Client: How does an antibody grip a mostly helical surface where greasy side chains lie among positive charges and polar amides? The target is a DUF732 domain-containing protein from Vibrio.

Its sequence is: MKKSVTFRLIALALTLFTGTQAMALTVNPPPTTETFIQQARCGGYAAFLAKEANIPQYQDRMFKHIEQAAMTTLALNPDLTEGEAVVTAASEAARQLGWEQANAFHSGNMQTHQKMIMSQYIEQCS

The starting Fv is: VH: QITLKESGPTLVKPTQTLTLTCTVSGFSLTKSAVHWIRQPPGKALEWLGVILSKGETDYNAAFMSRLTITKDNSKNQVVLTMNNMDPVDTATYYCARAGSGDFYFAYWGQGTLVTVSS VL: DIQMTQSPSSLSASVGDRVTITCKASQDISLYVAWYQQKPGKAPKLLIYDASNRATGVPDRFSGSGYGTDFTFTISSLQPEDIATYFCQQSLIVFATFGQGTKLEIK

Structure prediction before any mutation:
């Protein structure tokens, strides 16, 4: 009953391909701890940019990344409620946000750190 | 070798939708962002928005309710759509490329003047 | 929004003169300013990035300096082909903002 949602979606897509339903070919990343961490980190980066660079549009991106991480959490831990999965994902994103805020403070140059995080976000997350 | 070129209508009536195409060469849209920037006659440049290499977009808040940027990586095309045009939107429209991680523009299209009038 | 305020708005100078244009950011942008030249009917051309770095192929007479909120663009010896409008741009965040421009004319 508790199977990887991403693995089932990949298998379904391959079946539909061979069955002439090419538009149903969709490949999601496998639900792994590594995928979860990347998605939550991207949520943390977006949160940092929304708060520290004062870019309100990045709040929406933060929520989208947290939602993706929550779906990965549910796939890895099917006994969780949706609410528990969201809290798990949001907590990890908040850890990343706090880490970047601390690094910005200790660097002594908020603007250079903001530029670095925006560049990393664009390269890794968008 | 890197080029960008804007194409589309030069005259649009008020309330109509503007659609402009930026055709790029010498780089891949899967590896570079493309920005849209406009300049009303005799006025400052205004940044409109960007489509990033993986397809996400950022828009100037002043325009985001009526602005959409899309792309087709295989056709090397980036498309600007702006709804509900008004005479104040008369401007030269540019597409431009920034380097990875950079937010300044080394490469610009030649620009296309779009006039919005009855 | 990070506003960029240029001065002067126009400038008239002789060939060989040293020309200085300033740009003030509404908040600390570190060194993240770019400068552009724009001739009538043409797209802007990047001259300076990251406050002081010349773009490829830009003559040595063009230079930039500054940090924080106050930035300076200099043409050390004005040439006839330098007639143009010059713009600063903050490049700290992806949401670019531009100065209103300085129109440079030859006497």
């Amino acid at each position: 009953m508790k199977k990887s949602v991403t693995f089932r979606l990949i298998a379904l897509a391959l079946t539909l391909f061979t069955g002439t339903q090419a538009m149903a070919l969709t490949v999601n990343p496998p639900p792994t701890t590594e995928t979860f961490i990347q998605q939550a980190r991207c949520g943390g980066y977006a949160a940092f940019l929304a708060k520290e660079a004062n870019i309100p549009q990045y709040q929406d991106r933060m929520f989208k990344h947290i939602e993706q991480a929550a779906m990965t959490t549910l796939a890895l831990n099917p006994d969780l409620t949706e609410g528990e999965a969201v809290v798990t994902a949001a907590s990890e994103a908040a850890r990343q946000l706090g880490w970047e805020q601390a690094n910005a403070f200790h660097s002594g140059n908020m603007q250079t750190h903001q530029k670095m995080i925006m560049s990393q976000y664009i390269e890794q997350c968008s | 070798q890197i080029t960008l070129k804007e194409s589309g209508p030069t005259l649009v009536k008020p309330t109509q939708t503007l659609t402009l195409t930026c055709t790029v060469s010498g780089f891949s849209l899967t590896k570079s962002a493309v920005h849209w920037i406009r300049q009303p006659p005799g006025k400052a440049l205004e940044w409109l928005g960007v489509i990033l290499s993986k397809g996400e977009t950022d828009y100037n808040a002043a325009f985001m309710s009526r602005l959409t940027i899309t792309k087709d990586n295989s056709k090397n095309q980036v498309v600007l759509t702006m709804n509900n045009m008004d005479p104040v939107d008369t401007a030269t429209y540019y597409c431009a490329r920034a380097g990875s991680g950079d937010f300044y523009f080394a490469y610009w299209g030649q620009g296309t003047l779009v006039t919005v009038s009855s | 929004d990070i506003q960029m305020t240029q001065s002067p708005s126009s400038l008239s100078a002789s060939v060989g003169d040293r020309v200085t244009i300033t740009c003030k950011a509404s908040q600390d942008i570190s060194l993240y300013v770019a400068w552009y030249q724009q001739k009538p009917g043409k797209a802007p051309k990047l001259l300076i990035y990251d406050a002081s770095n010349r773009a490829t192929g830009v003559p040595d007479r063009f230079s930039g300096s500054g940090y924080g909120t106050d930035f300076t663009f200099t043409i050390s010896s004005l040439q006839p082909e330098d007639i143009a409008t010059y713009f600063c741009q903050q490049s700290l965040i992806v949401f670019a903002t531009f100065g209103q421009g300085t129109k440079l004319e030859i006497k």

Consultant: It has to cover the nonpolar patches while leaving the polar groups with partners or access to water. Every structure and change in binding here is a prediction, not a measurement. Numbering runs sequentially along each chain, and the baseline is the best design so far.

Client: What does VH K54G do in CDR-H2?

Consultant: Predicted affinity rises, and this becomes the baseline. The lysine lies against target S126 and shares a backbone hydrogen bond with it. Glycine only grazes S126, but VH G55 takes up the backbone bond, and VH E56 gains a hydrogen bond to target Y121. Glycine's flexibility may let the loop settle better.

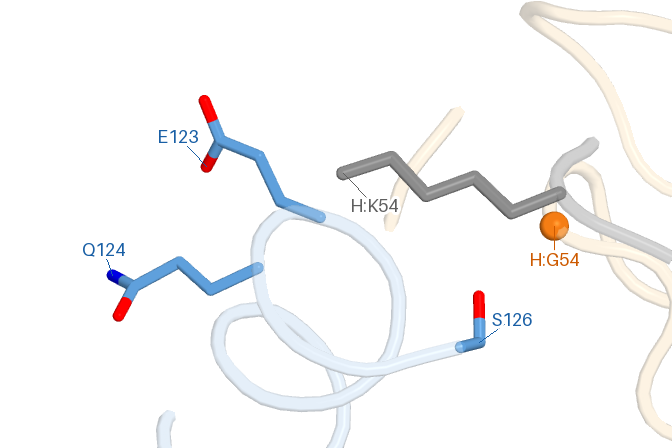
VH K54G near target E123, Q124 and S126, with the old side chain gray, the new residue orange and target residues blue. In every panel, a dashed line is a polar contact in that particular model; a bond that most other predictions lack is treated as absent in the text.

Client: And VL F95H, in CDR-L3?

Consultant: Computed binding goes down sharply. Phenylalanine rests on target I55 and Q57, whereas the histidine variant has no reliable placement. A more polar ring probably suits the isoleucine poorly.

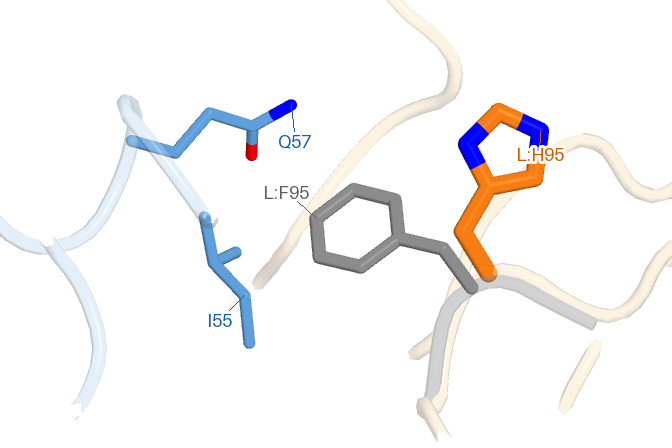
VL F95H overlaid on the baseline pose, with target I55 and Q57.

Client: What about VH E56Y?

Consultant: It is far inferior by the score. This CDR-H2 glutamate forms salt bridges with target R61 and K64, besides its bond to Y121. Tyrosine cannot supply the charge, which may be why no convincing complex emerges.

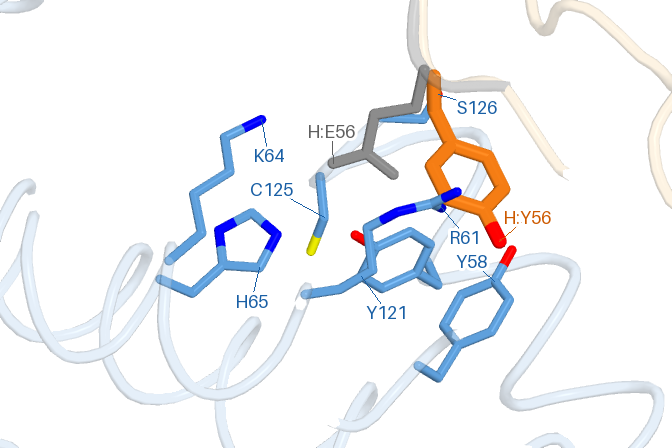
VH E56Y on the baseline pose, with target R61, K64, Y121 and S126.

Client: How does nearby VH D58M fare?

Consultant: The predicted effect is strongly negative. Aspartate pairs with target R61 and hydrogen-bonds to target Y58. Methionine is ill equipped for either role, and the binding mode becomes uncertain.

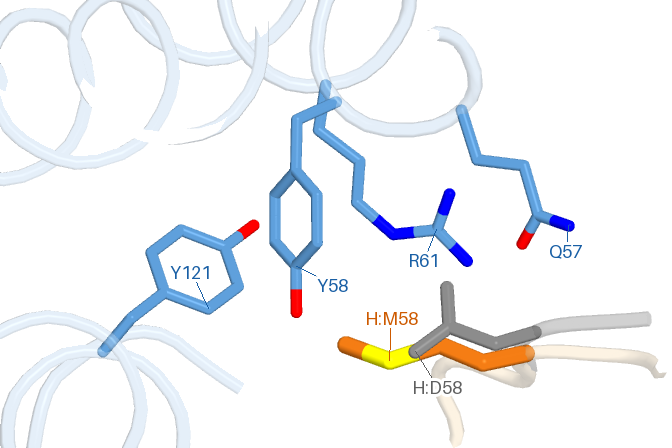
VH D58M beside target Q57, Y58 and R61.

Client: What happens with VL S30T in CDR-L1?

Consultant: Predicted affinity falls. Both residues touch target Q111, but VL Y67 loses its hydrogen bond to target N109, VL L92 its contact with target Q114, and VH E56 its backbone bond to target S126. The added methyl may shift how the Fv sits.

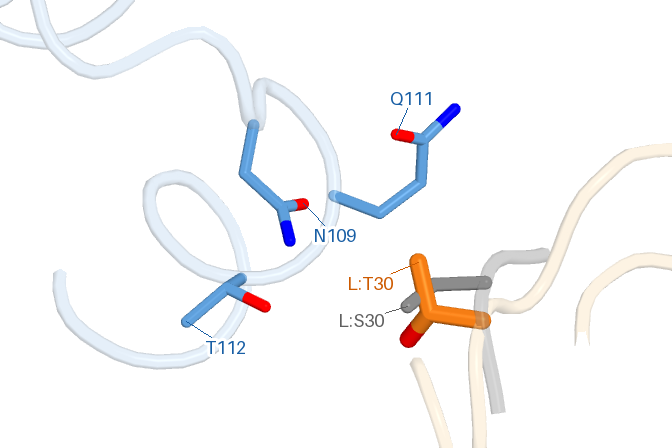
VL S30T with target N109, Q111 and T112.

Client: And VH S53P, in CDR-H2?

Consultant: It is predicted to improve binding and is carried forward. Serine only brushes target I122 and S126. Proline sits against I122, and the VH G54 backbone gains a hydrogen bond to S126. The ring plausibly adds nonpolar contact while steadying the loop.

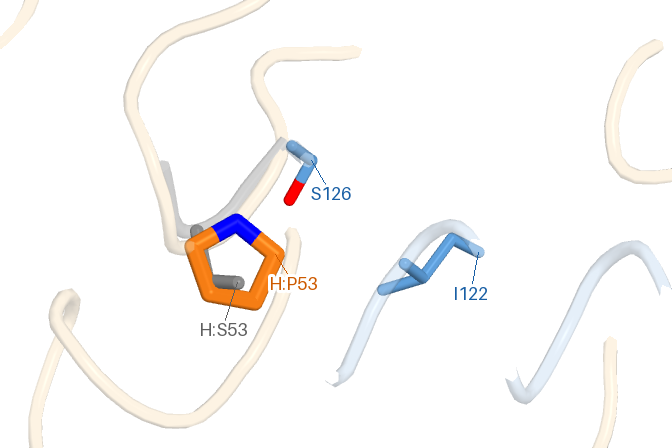
VH S53P beside target I122 and S126.

Client: What does VL I93F do in CDR-L3?

Consultant: Computed binding goes up, so this mutation joins the baseline. Isoleucine scarcely reaches target I55 and Q114, while phenylalanine covers both, along with A53 and M118. The larger ring seems to fill a mostly hydrophobic patch. Meanwhile, VH D58 switches its hydrogen bond from target Y58 to Q57, and VL L92 loses contact with target Q114.

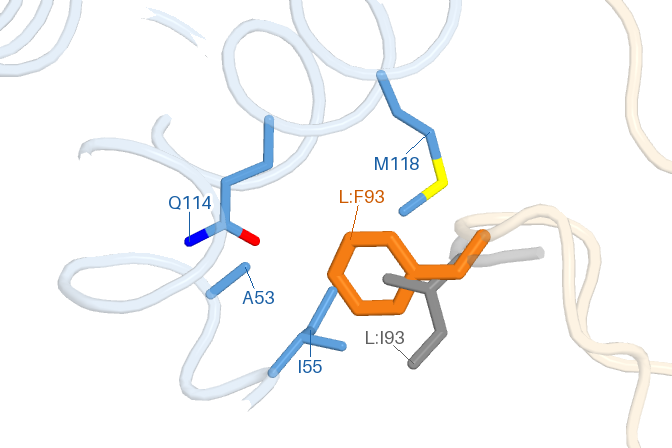
VL I93F among target A53, I55, Q114 and M118.

Client: With that in place, what about VL F95L?

Consultant: The predicted effect is neutral, so the baseline keeps phenylalanine. Either side chain contacts target I55, suggesting that a nonpolar group suffices without being aromatic. VH D58 returns to target Y58, and the VH Y59 backbone bonds to target Q57 instead.

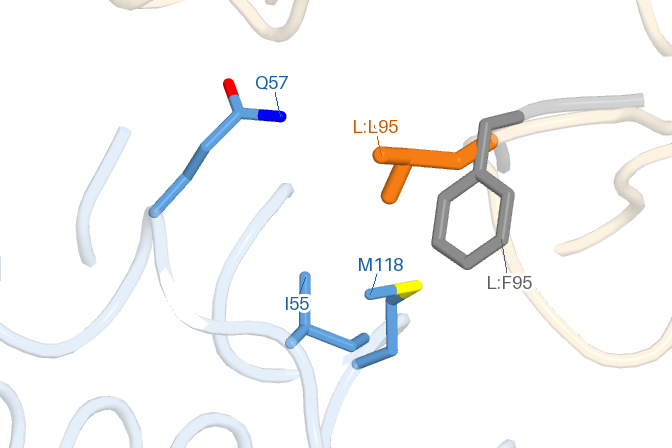
VL F95L with target I55, Q57 and M118.

Client: How does VL D28Y compare?

Consultant: Predicted affinity falls steeply. The CDR-L1 aspartate lies against target Q111, and with tyrosine the complex cannot be modelled confidently. Bulk or lost charge could be responsible.

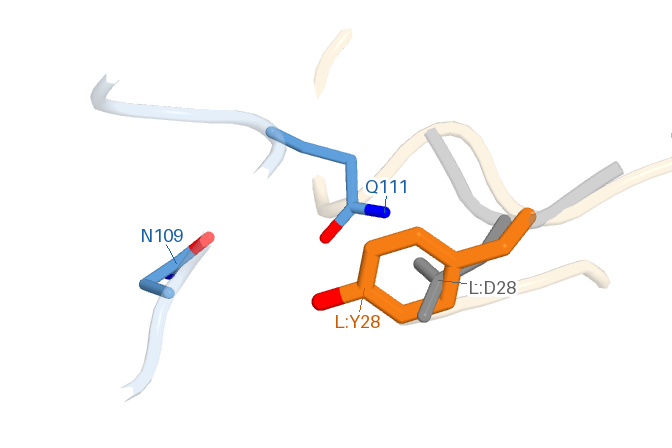
VL D28Y on the baseline pose, near target N109 and Q111.

Client: And a smaller replacement, VL D28T?

Consultant: That is also far inferior by the score, again without a dependable pose, so bulk alone is an unlikely cause. Aspartate's charge or its influence on loop shape may matter, but its contact with target Q111 does not explain such losses.

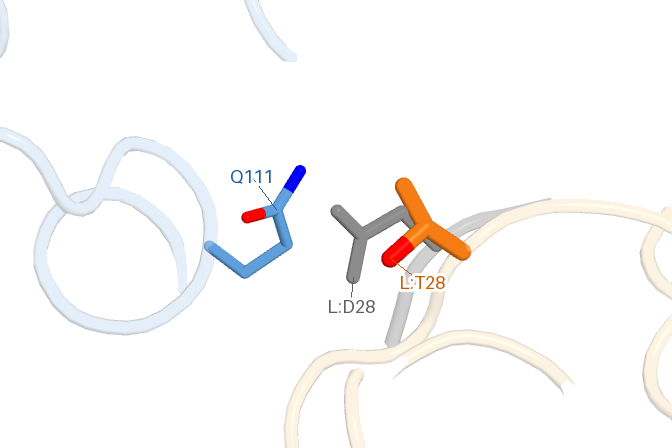
VL D28T on the baseline pose, near target Q111.

Client: What about VH F103N in CDR-H3?

Consultant: It is predicted to impair binding severely. The ring spans target K115, M118 and I122 along one face of a helix. Small, polar asparagine presumably cannot cover that strip, and the variant has no clear docking position.

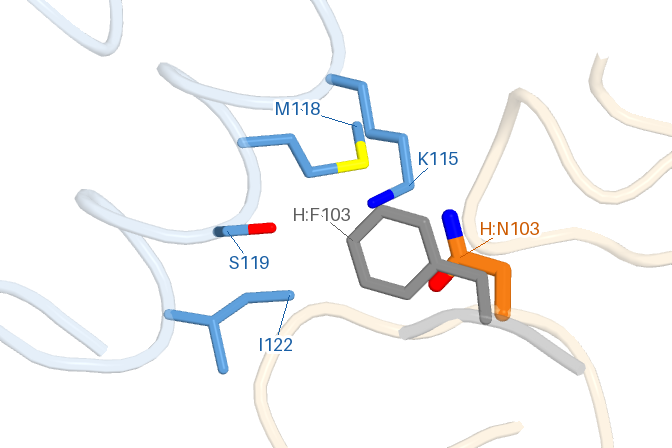
VH F103N on the baseline pose, with target K115, M118, S119 and I122.

Client: How does the step to VL Y32D turn out?

Consultant: Computed binding goes down. This CDR-L1 tyrosine hydrogen-bonds to target T112 and leans on K115. Aspartate forms a salt bridge with K115, as does VL D50, but the T112 contacts disappear. So do the VH G101 backbone bond to K115 and the VL S30 contact with target Q111. New charge pairs apparently do not repay those losses, perhaps because charged groups are costly to pull from water.

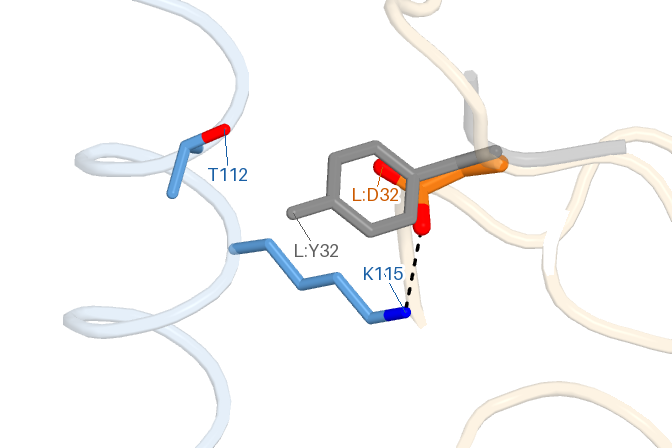
VL Y32D beside target T112 and K115.

Client: What if VH G54K puts the lysine back?

Consultant: The predicted effect is negative, and glycine stays. Both make a backbone bond to target S126, and lysine also lies against Q124, C125 and S126. The extra contact brings no net benefit, which fits the idea that this loop prefers glycine's backbone freedom.

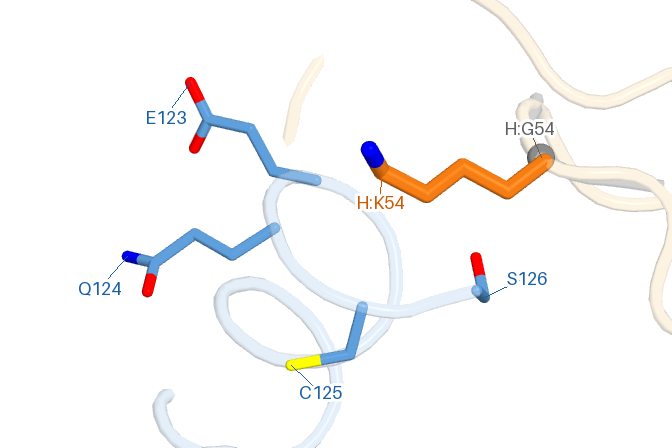
VH G54K with target Q124, C125 and S126.

Client: And VL F95N?

Consultant: Predicted affinity falls a long way. Phenylalanine's contact with target I55 gives way to an uncertain pose. With histidine also costly and leucine tolerated, this position appears to need hydrophobicity.

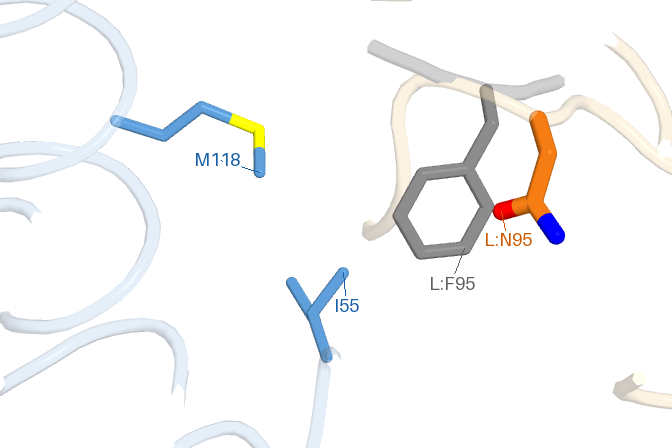
VL F95N on the baseline pose, with target I55 and M118.

Client: What does VL L92N do in the same loop?

Consultant: It is markedly inferior by the score. Leucine presses against target Q111, while asparagine merely skims Q111, Q114 and K115. VL F93 also loses target I55 and M118, and VL S30 loses Q111, so leucine may help hold its neighbors in place.

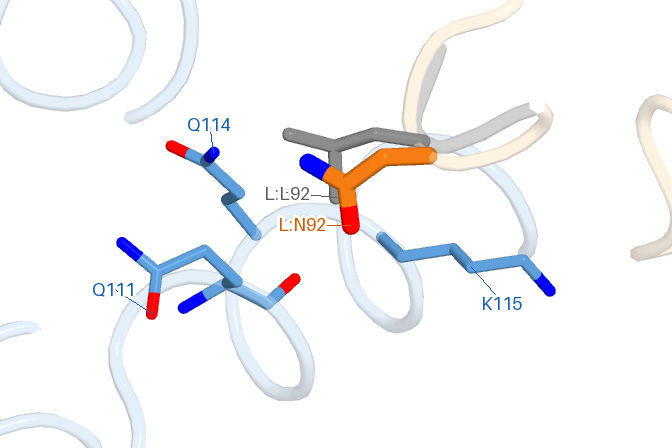
VL L92N near target Q111, Q114 and K115.

Client: How about VH D58R?

Consultant: Computed binding goes down heavily. The baseline aspartate bonds to target Q57 and pairs with R61. Arginine would bring like charges together, and it yields no trustworthy pose. Since neutral methionine also fares badly, losing the carboxylate is the likely common cause.

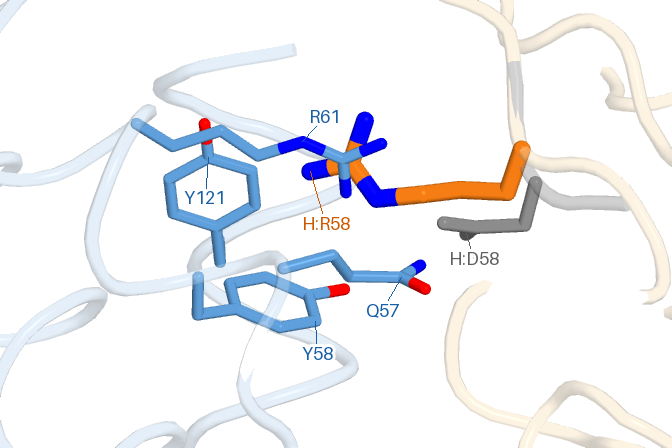
VH D58R on the baseline pose, with target Q57, Y58 and R61.

Client: Which design ranks highest overall?

Consultant: The one carrying VH S53P, VH K54G and VL I93F. It is far superior to the start by the score, and its interface is predicted with confidence.

Its sequence is: VH: QITLKESGPTLVKPTQTLTLTCTVSGFSLTKSAVHWIRQPPGKALEWLGVILPGGETDYNAAFMSRLTITKDNSKNQVVLTMNNMDPVDTATYYCARAGSGDFYFAYWGQGTLVTVSS VL: DIQMTQSPSSLSASVGDRVTITCKASQDISLYVAWYQQKPGKAPKLLIYDASNRATGVPDRFSGSGYGTDFTFTISSLQPEDIATYFCQQSLFVFATFGQGTKLEIK

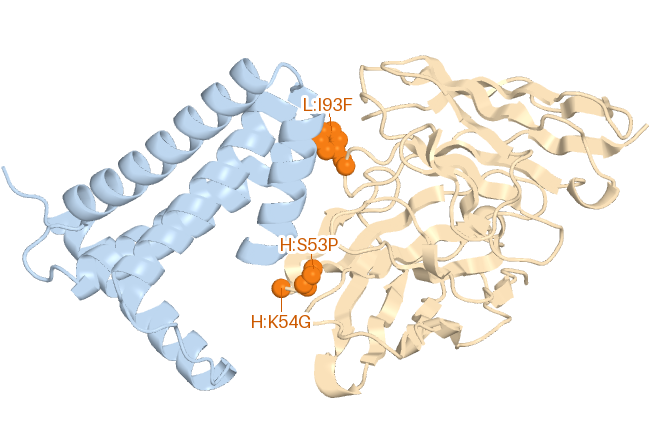
The final complex, with the target pale blue, the binder pale orange and side chains that differ from the start as orange spheres.

Client: So what does this target want from a binder?

Consultant: The predictions favor hydrophobic cover over target I55, M118 and I122: phenylalanine at VH 103 and VL 93, and phenylalanine or leucine at VL 95. They favor acids at VH 56 and 58 facing target R61, and proline and glycine at VH 53 and 54, where the loop meets target I122 and S126. Around target Q111, T112 and K115, they prefer to keep VL D28, S30, Y32 and L92.

They argue against polar replacements at the hydrophobic positions, removing those acids, lysine at VH 54, and trading the VL Y32 ring for a salt bridge.